The target is the histone chaperone Asf1.

Target sequence: MAKVQLCNVVVLDNPSPFQNPFQFELTFECIEELKEDLEWKMIYVGSAESEEHDQILDTIYVGPIPEGKHMFVFQTYPPDVSKIPVADALGVTVVLLTCAYRGQEFVRVGYFINNEYTEPELKENPPAQPQFDKVVRSILASEPRVSRFKINWDDTETNRQPEGSVMSANNEVGFSEDSQSAMEVM

Starting minibinder sequence: LSPEEEAEVEELAMRAMDLLDVAEDLFEEFAKISAKKSKPQLVHLMKRLIKLLLGITPAQLRLVLVRVRELWREWRAEGGKTREDRRRWRRER

Folding the sequences together gives this model.
């Protein structure tokens, strides 16, 4: 049974300049006092092509947590623009908010983000090097992608981190078809 | 797979199809500002988006993608042609 349930996430300051901090107002309920801190993490995906460009914007530890409802604003550092590939600086990407207990992620909230210029000239003729001070970040806040995972909330040796999140390792399936690949993904 | 595991894969596959439709809408809307991607790059991107947003393992992703492909074929076999048709089809199931 989950001892913490994320009740609500409000995306603040949205849309915003690209280099503004992310500000997420989190409401969660603790149904039973916890011995250790909750680990909240924000991850900006700098390029969807590989995890090499994922940036952990901030990690905070919140505790001790008494029973009851709690609210705080998780404000993070902006992404480090020097680590974002030029080819992926504009357009669509993702931000992830996660919470873990004793190293076990129990909730994940993802949002699509669109980064674009708003000035008509820049939109029509984007420069080869991104002008991030002219980029507006828009988080698709009305469509959060929420996943919840069962974890071990108890702190005993018999409850070591489970391996049960892997369903099957032996299904061999081709994932790419040269023709119609966009249709396949659809 | 157990019945419970099959139900989980089905739900993940429906969620994956929905997020892919949203992603495709977004990519089409902003195609002029994004670097042009080859078909293999786009497939890789979409697989990675599913894994990131659903928070699943590579093994789970493989099972989900098999099911997504099966659902896509079912939709096509029932006369589906567009992304809007596919959204309607999912809602009705």
């Amino acid at each position: 049974m989950a001892k913490v349930q994320l009740c609500n996430v409000v995306v603040l300051d949205n849309p915003s300049p690209f280099q503004n901090p992310f500000q997420f107002e989190l409401t969660f309920e603790c149904i039973e006092e916890l011995k250790e801190d909750l680990e909240w993490k924000m991850i900006y995906v700098g390029s969807a092509e590989s995890e090499e460009h994922d940036q952990i914007l901030d990690t905070i530890y919140v505790g001790p947590i008494p029973e009851g409802k709690h609210m705080f604003v998780f404000q993070t550092y902006p992404p480090d623009v020097s680590k974002i590939p030029v080819a992926d600086a504009l357009g669509v990407t993702v931000v992830l908010l996660t919470c873990a207990y004793r190293g076990q992620e129990f909730v994940r909230v993802g949002y699509f983000i669109n980064n674009e210029y708003t000035e008509p000239e820049l939109k029509e003729n984007p420069p080869a090097q991104p002008q991030f001070d002219k980029v507006v970040r828009s988080i698709l806040a009305s469509e959060p992608r929420v996943s919840r995972f069962k974890i071990n909330w108890d702190d005993t040796e018999t409850n070591r981190q489970p391996e049960g999140s892997v369903m099957s390792a032996n299904n061999e399936v081709g994932f790419s078809e040269d023709s119609q690949s966009a249709m396949e993904v659809m | 797979l157990s019945p419970e595991e099959e139900a989980e894969v089905e739900e993940l596959a429906m969620r994956a199809m929905d997020l892919l439709d949203v992603a495709e809408d977004l990519f089409e809307e902003f195609a002029k500002i994004s670097a042009k991607k080859s078909k293999p790059q786009l497939v890789h991107l979409m697989k990675r988006l599913i894994k990131l947003l659903l928070g699943i393992t590579p093994a789970q992703l493989r099972l989900v993608l098999v099911r997504v492909r099966e659902l896509w074929r079912e939709w096509r076999a029932e006369g589906g042609k567009t992304r809007e048709d596919r959204r309607r089809w999912r809602r009705e199931r």

All structures and effects on binding described here are computational predictions, not measurements.

## Design 1: L19R/Q60Y

Q: What does L19R/Q60Y, in the binder's first and fourth helices, do to the starting design?

A: Predicted binding is far weaker, so the start remains the running best. Binder Leu19 grazes target Phe112 and Arg145, while binder Gln60 has no lasting contact. An arginine at 19 may be repelled by the target's arginine, but the variant cannot be placed reliably on Asf1, and neither substitution is tested alone.

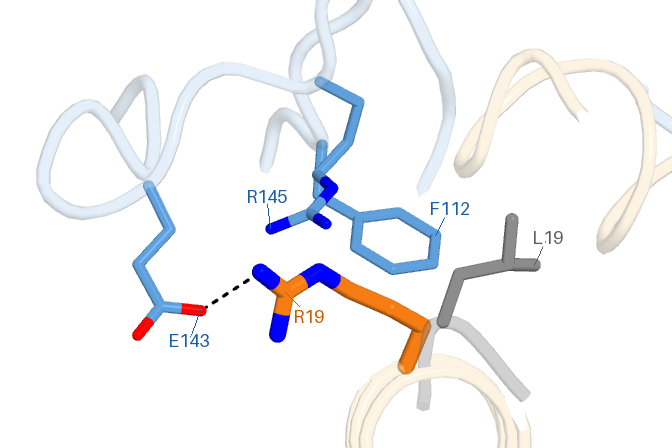
L19R near target Phe112, Glu143 and Arg145, with the old side chain in gray, the new one in orange and target residues in blue. The close-ups each come from a single predicted structure, whose polar contacts are dashed; the description keeps to bonds found in a majority of the models.

## Design 2: V9I/R69Y

Q: How does V9I/R69Y, in the same two helices, compare?

A: The modelled interaction is about the same, and neither substitution is kept. Binder position 9 makes no stable contact with either side chain. Tyr69, unlike the arginine it replaces, rests against target Ala182. The binder also shifts and its Phe30 meets target Gly91, with no evident benefit.

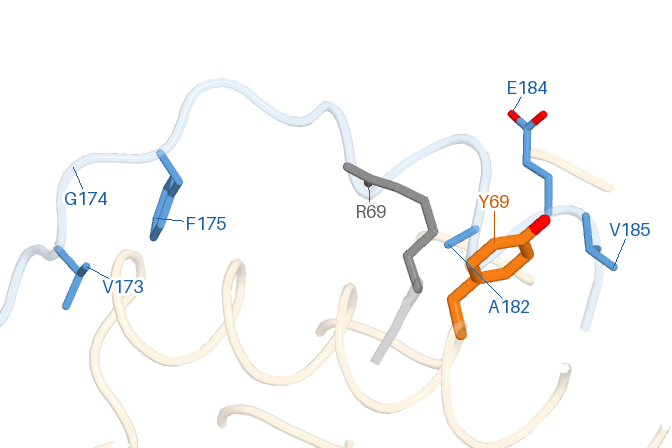
R69Y among target residues including Phe175, Ala182 and Val185.

## Design 3: E29K

Q: What happens when E29K reverses a charge in the binder's first helix?

A: Predicted binding is stronger, and this becomes the running best. Neither Glu29 nor Lys29 holds a contact with the target, so direct contacts don't explain it. The binder does shift, seating its Leu19 against target Phe112. A positive charge may also suit this acidic target better than a negative one.

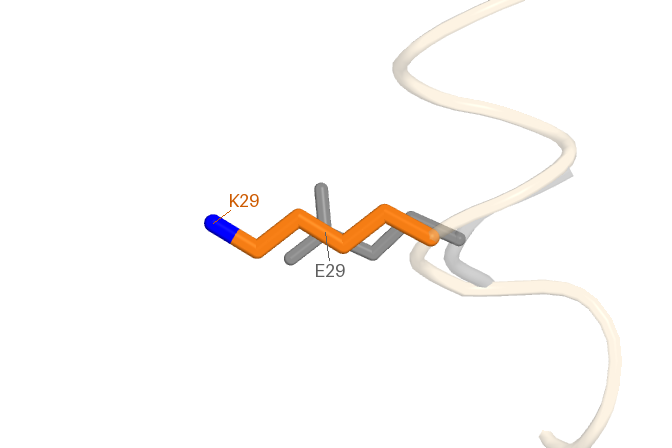
E29K, with no target residue near enough to draw.

## Design 4: R15Q

Q: What is the effect of R15Q, a shorter, neutral side chain in the first helix?

A: The modelled interaction gets weaker, so Arg15 stays. This binder arginine hydrogen-bonds to Ser147 and the backbone of Val146, both in a target strand. Glutamine keeps neither bond, probably because it lacks the reach. The salt bridge from binder Lys37 to target Asp88 is also lost.

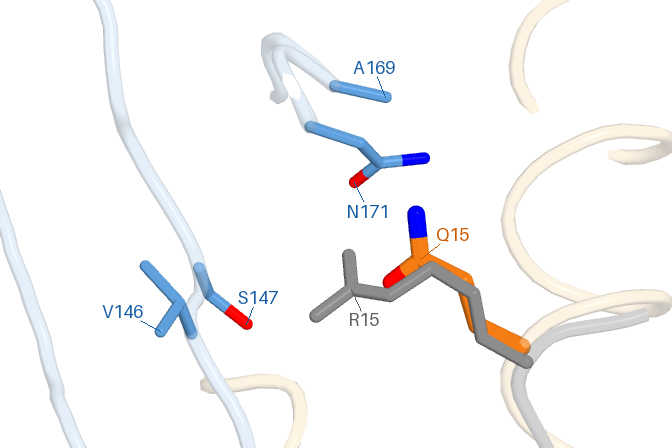
R15Q beside target Val146, Ser147, Ala169 and Asn171.

## Design 5: F30S/R73Y

Q: How does F30S/R73Y fare, changing the loop after the first helix and a site in the fourth?

A: Predicted binding is essentially unchanged, and the running best stands. Binder Phe30 lies against target Asn114 and Glu116, whereas serine only brushes target Gly91 and Val92. Binder position 73 engages nothing before or after. The ring at 30 seems dispensable, though contacts gained as the binder shifts, such as its Leu19 with target Arg145, may compensate.

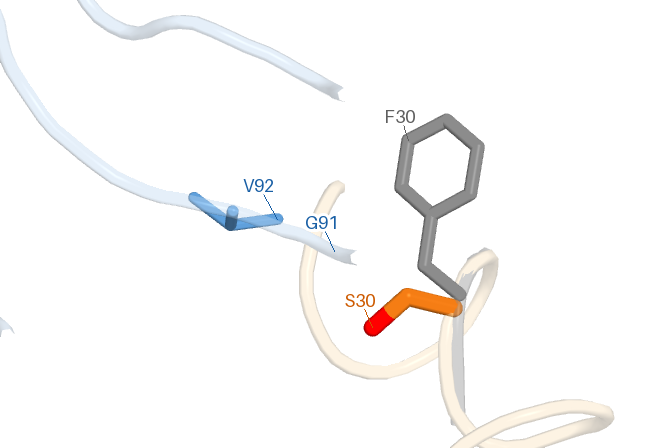
F30S near target Gly91 and Val92, with the old binder laid onto the new pose.

## Design 6: R48P/V68I/R73W

Q: What comes of R48P/V68I/R73W, in the third and fourth helices?

A: The modelled interaction gets much weaker, and all three are dropped. Binder Arg48 forms a salt bridge with target Asp54, hydrogen-bonds to the backbone of target Ala48, and lies along target Ser50 and Glu51. Proline merely skims that loop and may distort its own helix. The binder moves, and its Lys37 loses its salt bridges. Positions 68 and 73 have no lasting contacts, making R48P the likeliest cause, though it is not isolated.

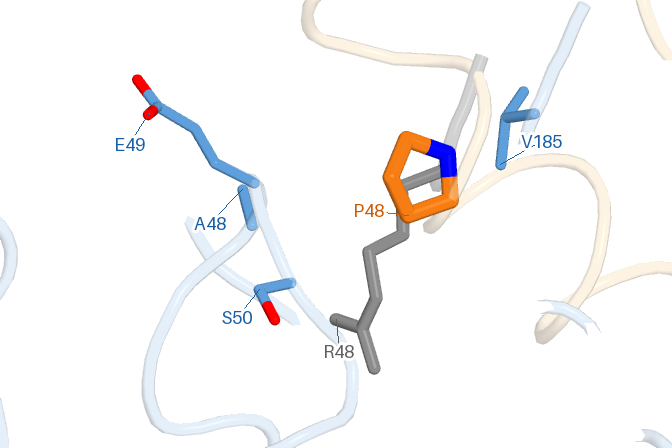
R48P near target Ala48, Glu49, Ser50 and Val185, with the old binder laid onto the new pose.

## Design 7: L19I/K51M/W72V

Q: Where does L19I/K51M/W72V, spread over the first, third and fourth helices, leave the design?

A: With stronger predicted binding, it takes over as the running best, keeping E29K. Binder Leu19 leans on target Phe112, while the branched Ile19 leans on target Arg145. Met51 lightly touches target Arg108, where lysine had no stable contact, and Val72 gives up tryptophan's faint contact with target Val185. A better fit at 19 or less positive charge near the target's Arg108 could help, but the effects cannot be separated.

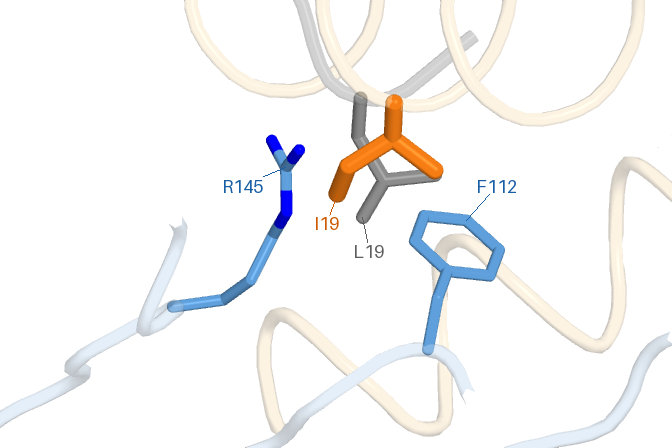
L19I beside target Phe112 and Arg145.

## Design 8: F30N/L45I

Q: What about F30N/L45I, with a polar residue in the binder's loop and a leucine isomer in its third helix?

A: The modelled interaction gets stronger, and both substitutions join the running best. Binder Asn30 hydrogen-bonds to target Asn114, replacing the ring's packing against target Asn114 and Glu116. Ile45 keeps leucine's contact with target Ala48 and adds the neighboring Glu49. Binder Lys29 now forms a salt bridge with target Glu116. An amide plausibly suits this polar patch, with more reach than the serine tried earlier, but neither substitution can take sole credit.

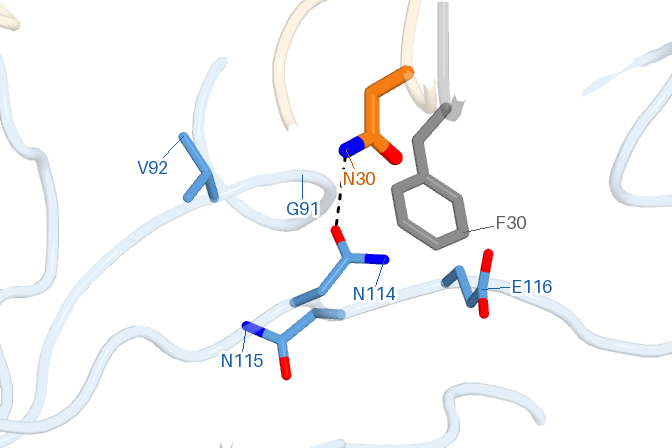
F30N among target residues including Val92, Asn114 and Glu116.

## Design 9: W75N

Q: What does W75N do by removing a large ring from the fourth helix?

A: Predicted binding stays about level, and the substitution is not kept. Neither side chain engages the target, which probably explains the indifference. Binder Val43 loses touch with target Met186 at no clear cost.

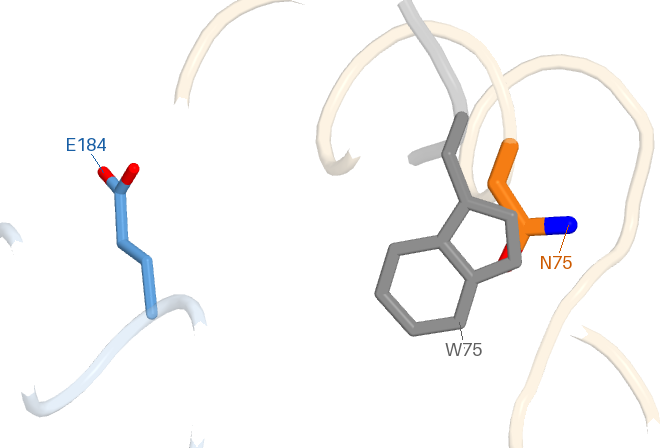
W75N near target Glu184.

## Design 10: L1Y

Q: How does L1Y, at the binder's N-terminus, play out?

A: There is no real change in the modelled interaction, so Leu1 remains. Neither leucine nor tyrosine settles against the target from this end of the chain.

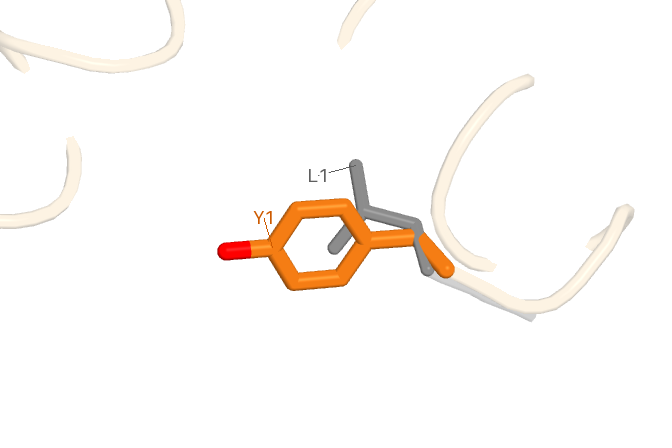
L1Y, with the old binder laid onto the new pose and no target residue near enough to draw.

## Design 11: R69G/R76F

Q: What follows when R69G/R76F replaces two arginines in the fourth helix?

A: Predicted binding is much the same, and the running best holds. Binder Gly69 grazes target Ala182, where arginine had no stable contact. Phe76 sits against target Val185, whereas the arginine only brushed target Ser181. As with R69Y, extra contact with the target's C-terminal helix appears to add little.

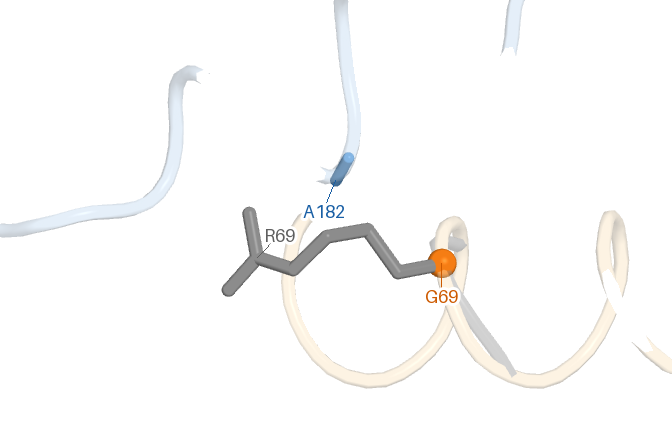
R69G near target Ala182, with the old binder laid onto the new pose.

## Design 12: K32L

Q: What is the result of K32L, a hydrophobic substitution in the second helix?

A: The modelled interaction holds roughly steady, and Lys32 is retained. This binder lysine hydrogen-bonds to the backbone of target Glu124, while leucine only skims target Lys123 and Glu124. The bond may be worth little because water can satisfy the same groups.

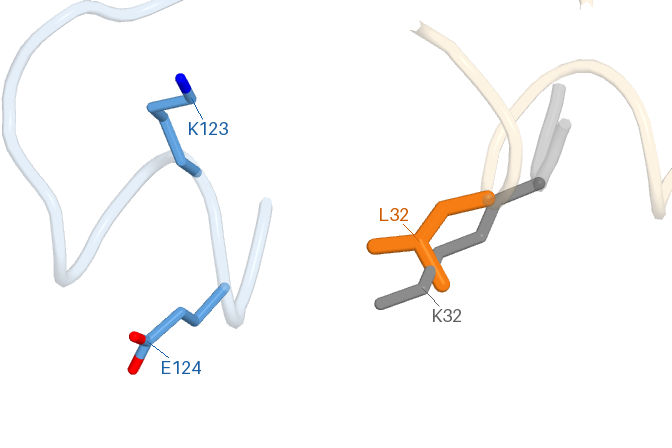
K32L beside target Lys123 and Glu124.

## Design 13: K37R

Q: How does K37R, in the loop before the third helix, compare?

A: Predicted binding is comparable, so the running best keeps Lys37. Both side chains form salt bridges with target Glu49 and Asp88, and arginine adds a hydrogen bond to the backbone of target Ala87. Either positive residue seems to serve between these acidic loops.

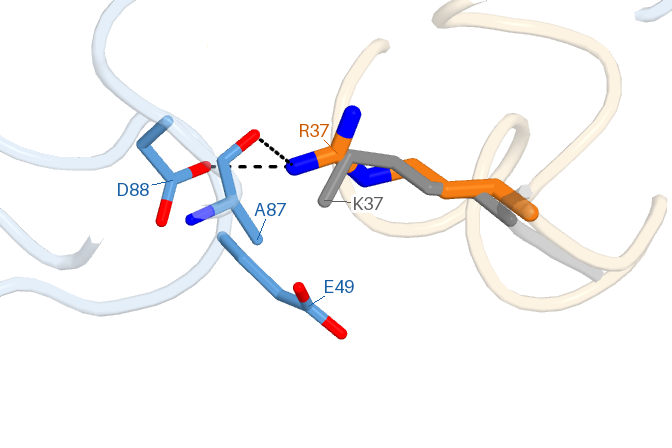
K37R with target Glu49, Ala87 and Asp88.

## Design 14: E24V/V66S

Q: What happens with E24V/V66S, in the first and fourth helices?

A: The modelled interaction is about as strong as before, and the pair is set aside. Binder Glu24 only grazes target Ala182 and Met183, and valine loses even that. Position 66 makes no lasting contact either way. Binder Leu20 and Val43 let go of target Met186, again suggesting that the target's tail contributes little.

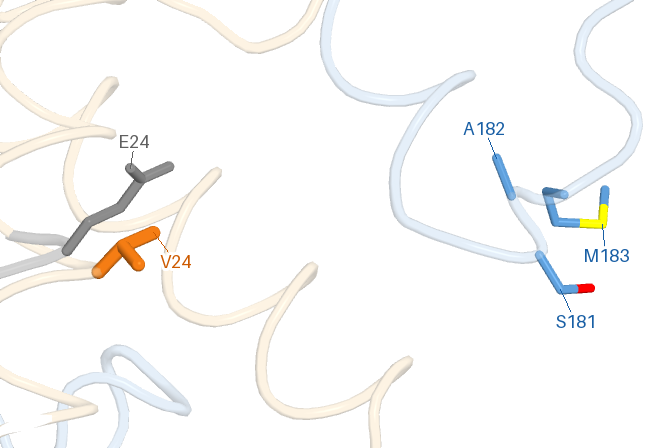
E24V near target Ser181, Ala182 and Met183.

## Design 15: D18E

Q: What does D18E do by lengthening an acidic side chain in the first helix?

A: Predicted binding hardly moves, and Asp18 stays. This binder aspartate forms a salt bridge with target Arg145 but also sits near the like-charged target Glu143. Glutamate loses the bridge and keeps the acidic neighbor, so the bridge appears not to be essential.

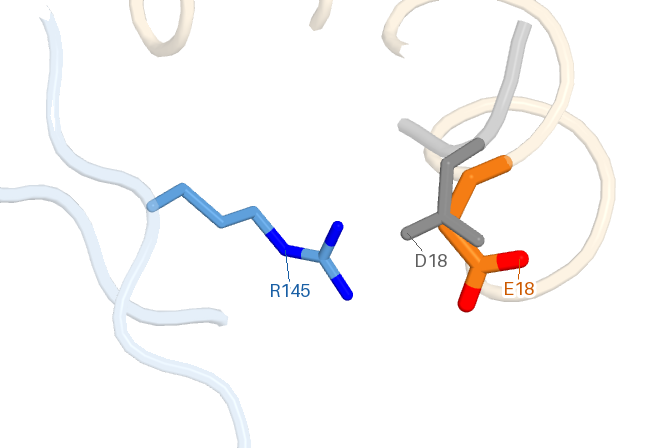
D18E beside target Arg145.

## The overall best and what Asf1 wants

Design 8 is the overall best. It carries L19I/E29K/F30N/L45I/K51M/W72V, its interface is modelled with confidence, and its predicted binding is far stronger than that of the start.

Its sequence: LSPEEEAEVEELAMRAMDILDVAEDLFEKNAKISAKKSKPQLVHIMKRLIMLLLGITPAQLRLVLVRVRELVREWRAEGGKTREDRRRWRRER

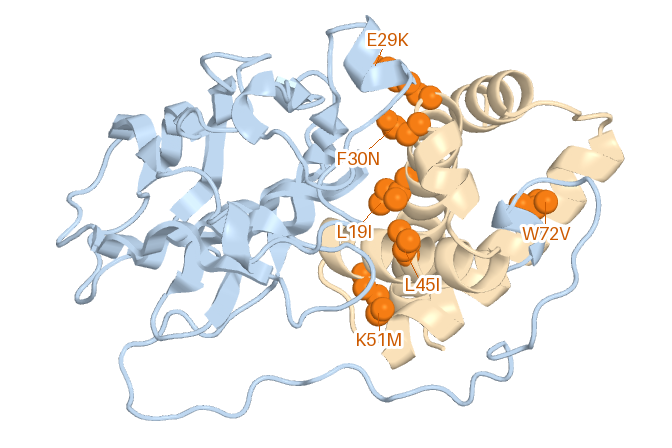
The whole final complex, with the target in pale blue, the binder in pale orange and side chains that differ from the start as orange spheres.

The predictions favor a hydrophobic center laid across the target's strands. Binder Ile19, Val22, Ala23, Leu26 and Phe27 cover the surface around target Phe112 and Val92, while binder Leu52 and Leu53 reach target Val45, Val94, Leu96 and Phe112. Of these binder positions, only 19 is varied, so the case for the others rests on modelled contacts.

Around that center, the predictions favor long, positive side chains: binder Arg15 for target Val146 and Ser147, binder Arg48 for target Asp54 and the nearby loop, lysine or arginine at 37 for target Glu49 and Asp88, and binder Lys29 near target Glu116. The binder's Asn30 and Ile45 are favored as a pair, and its Ile19, Met51 and Val72 as a trio.

They argue against shortening binder Arg15 to glutamine and, with less certainty about the individual cause, against arginine at 19 or proline at 48. Changing the binder's first residue or adding contacts with the target's C-terminal tail brings no clear predicted gain.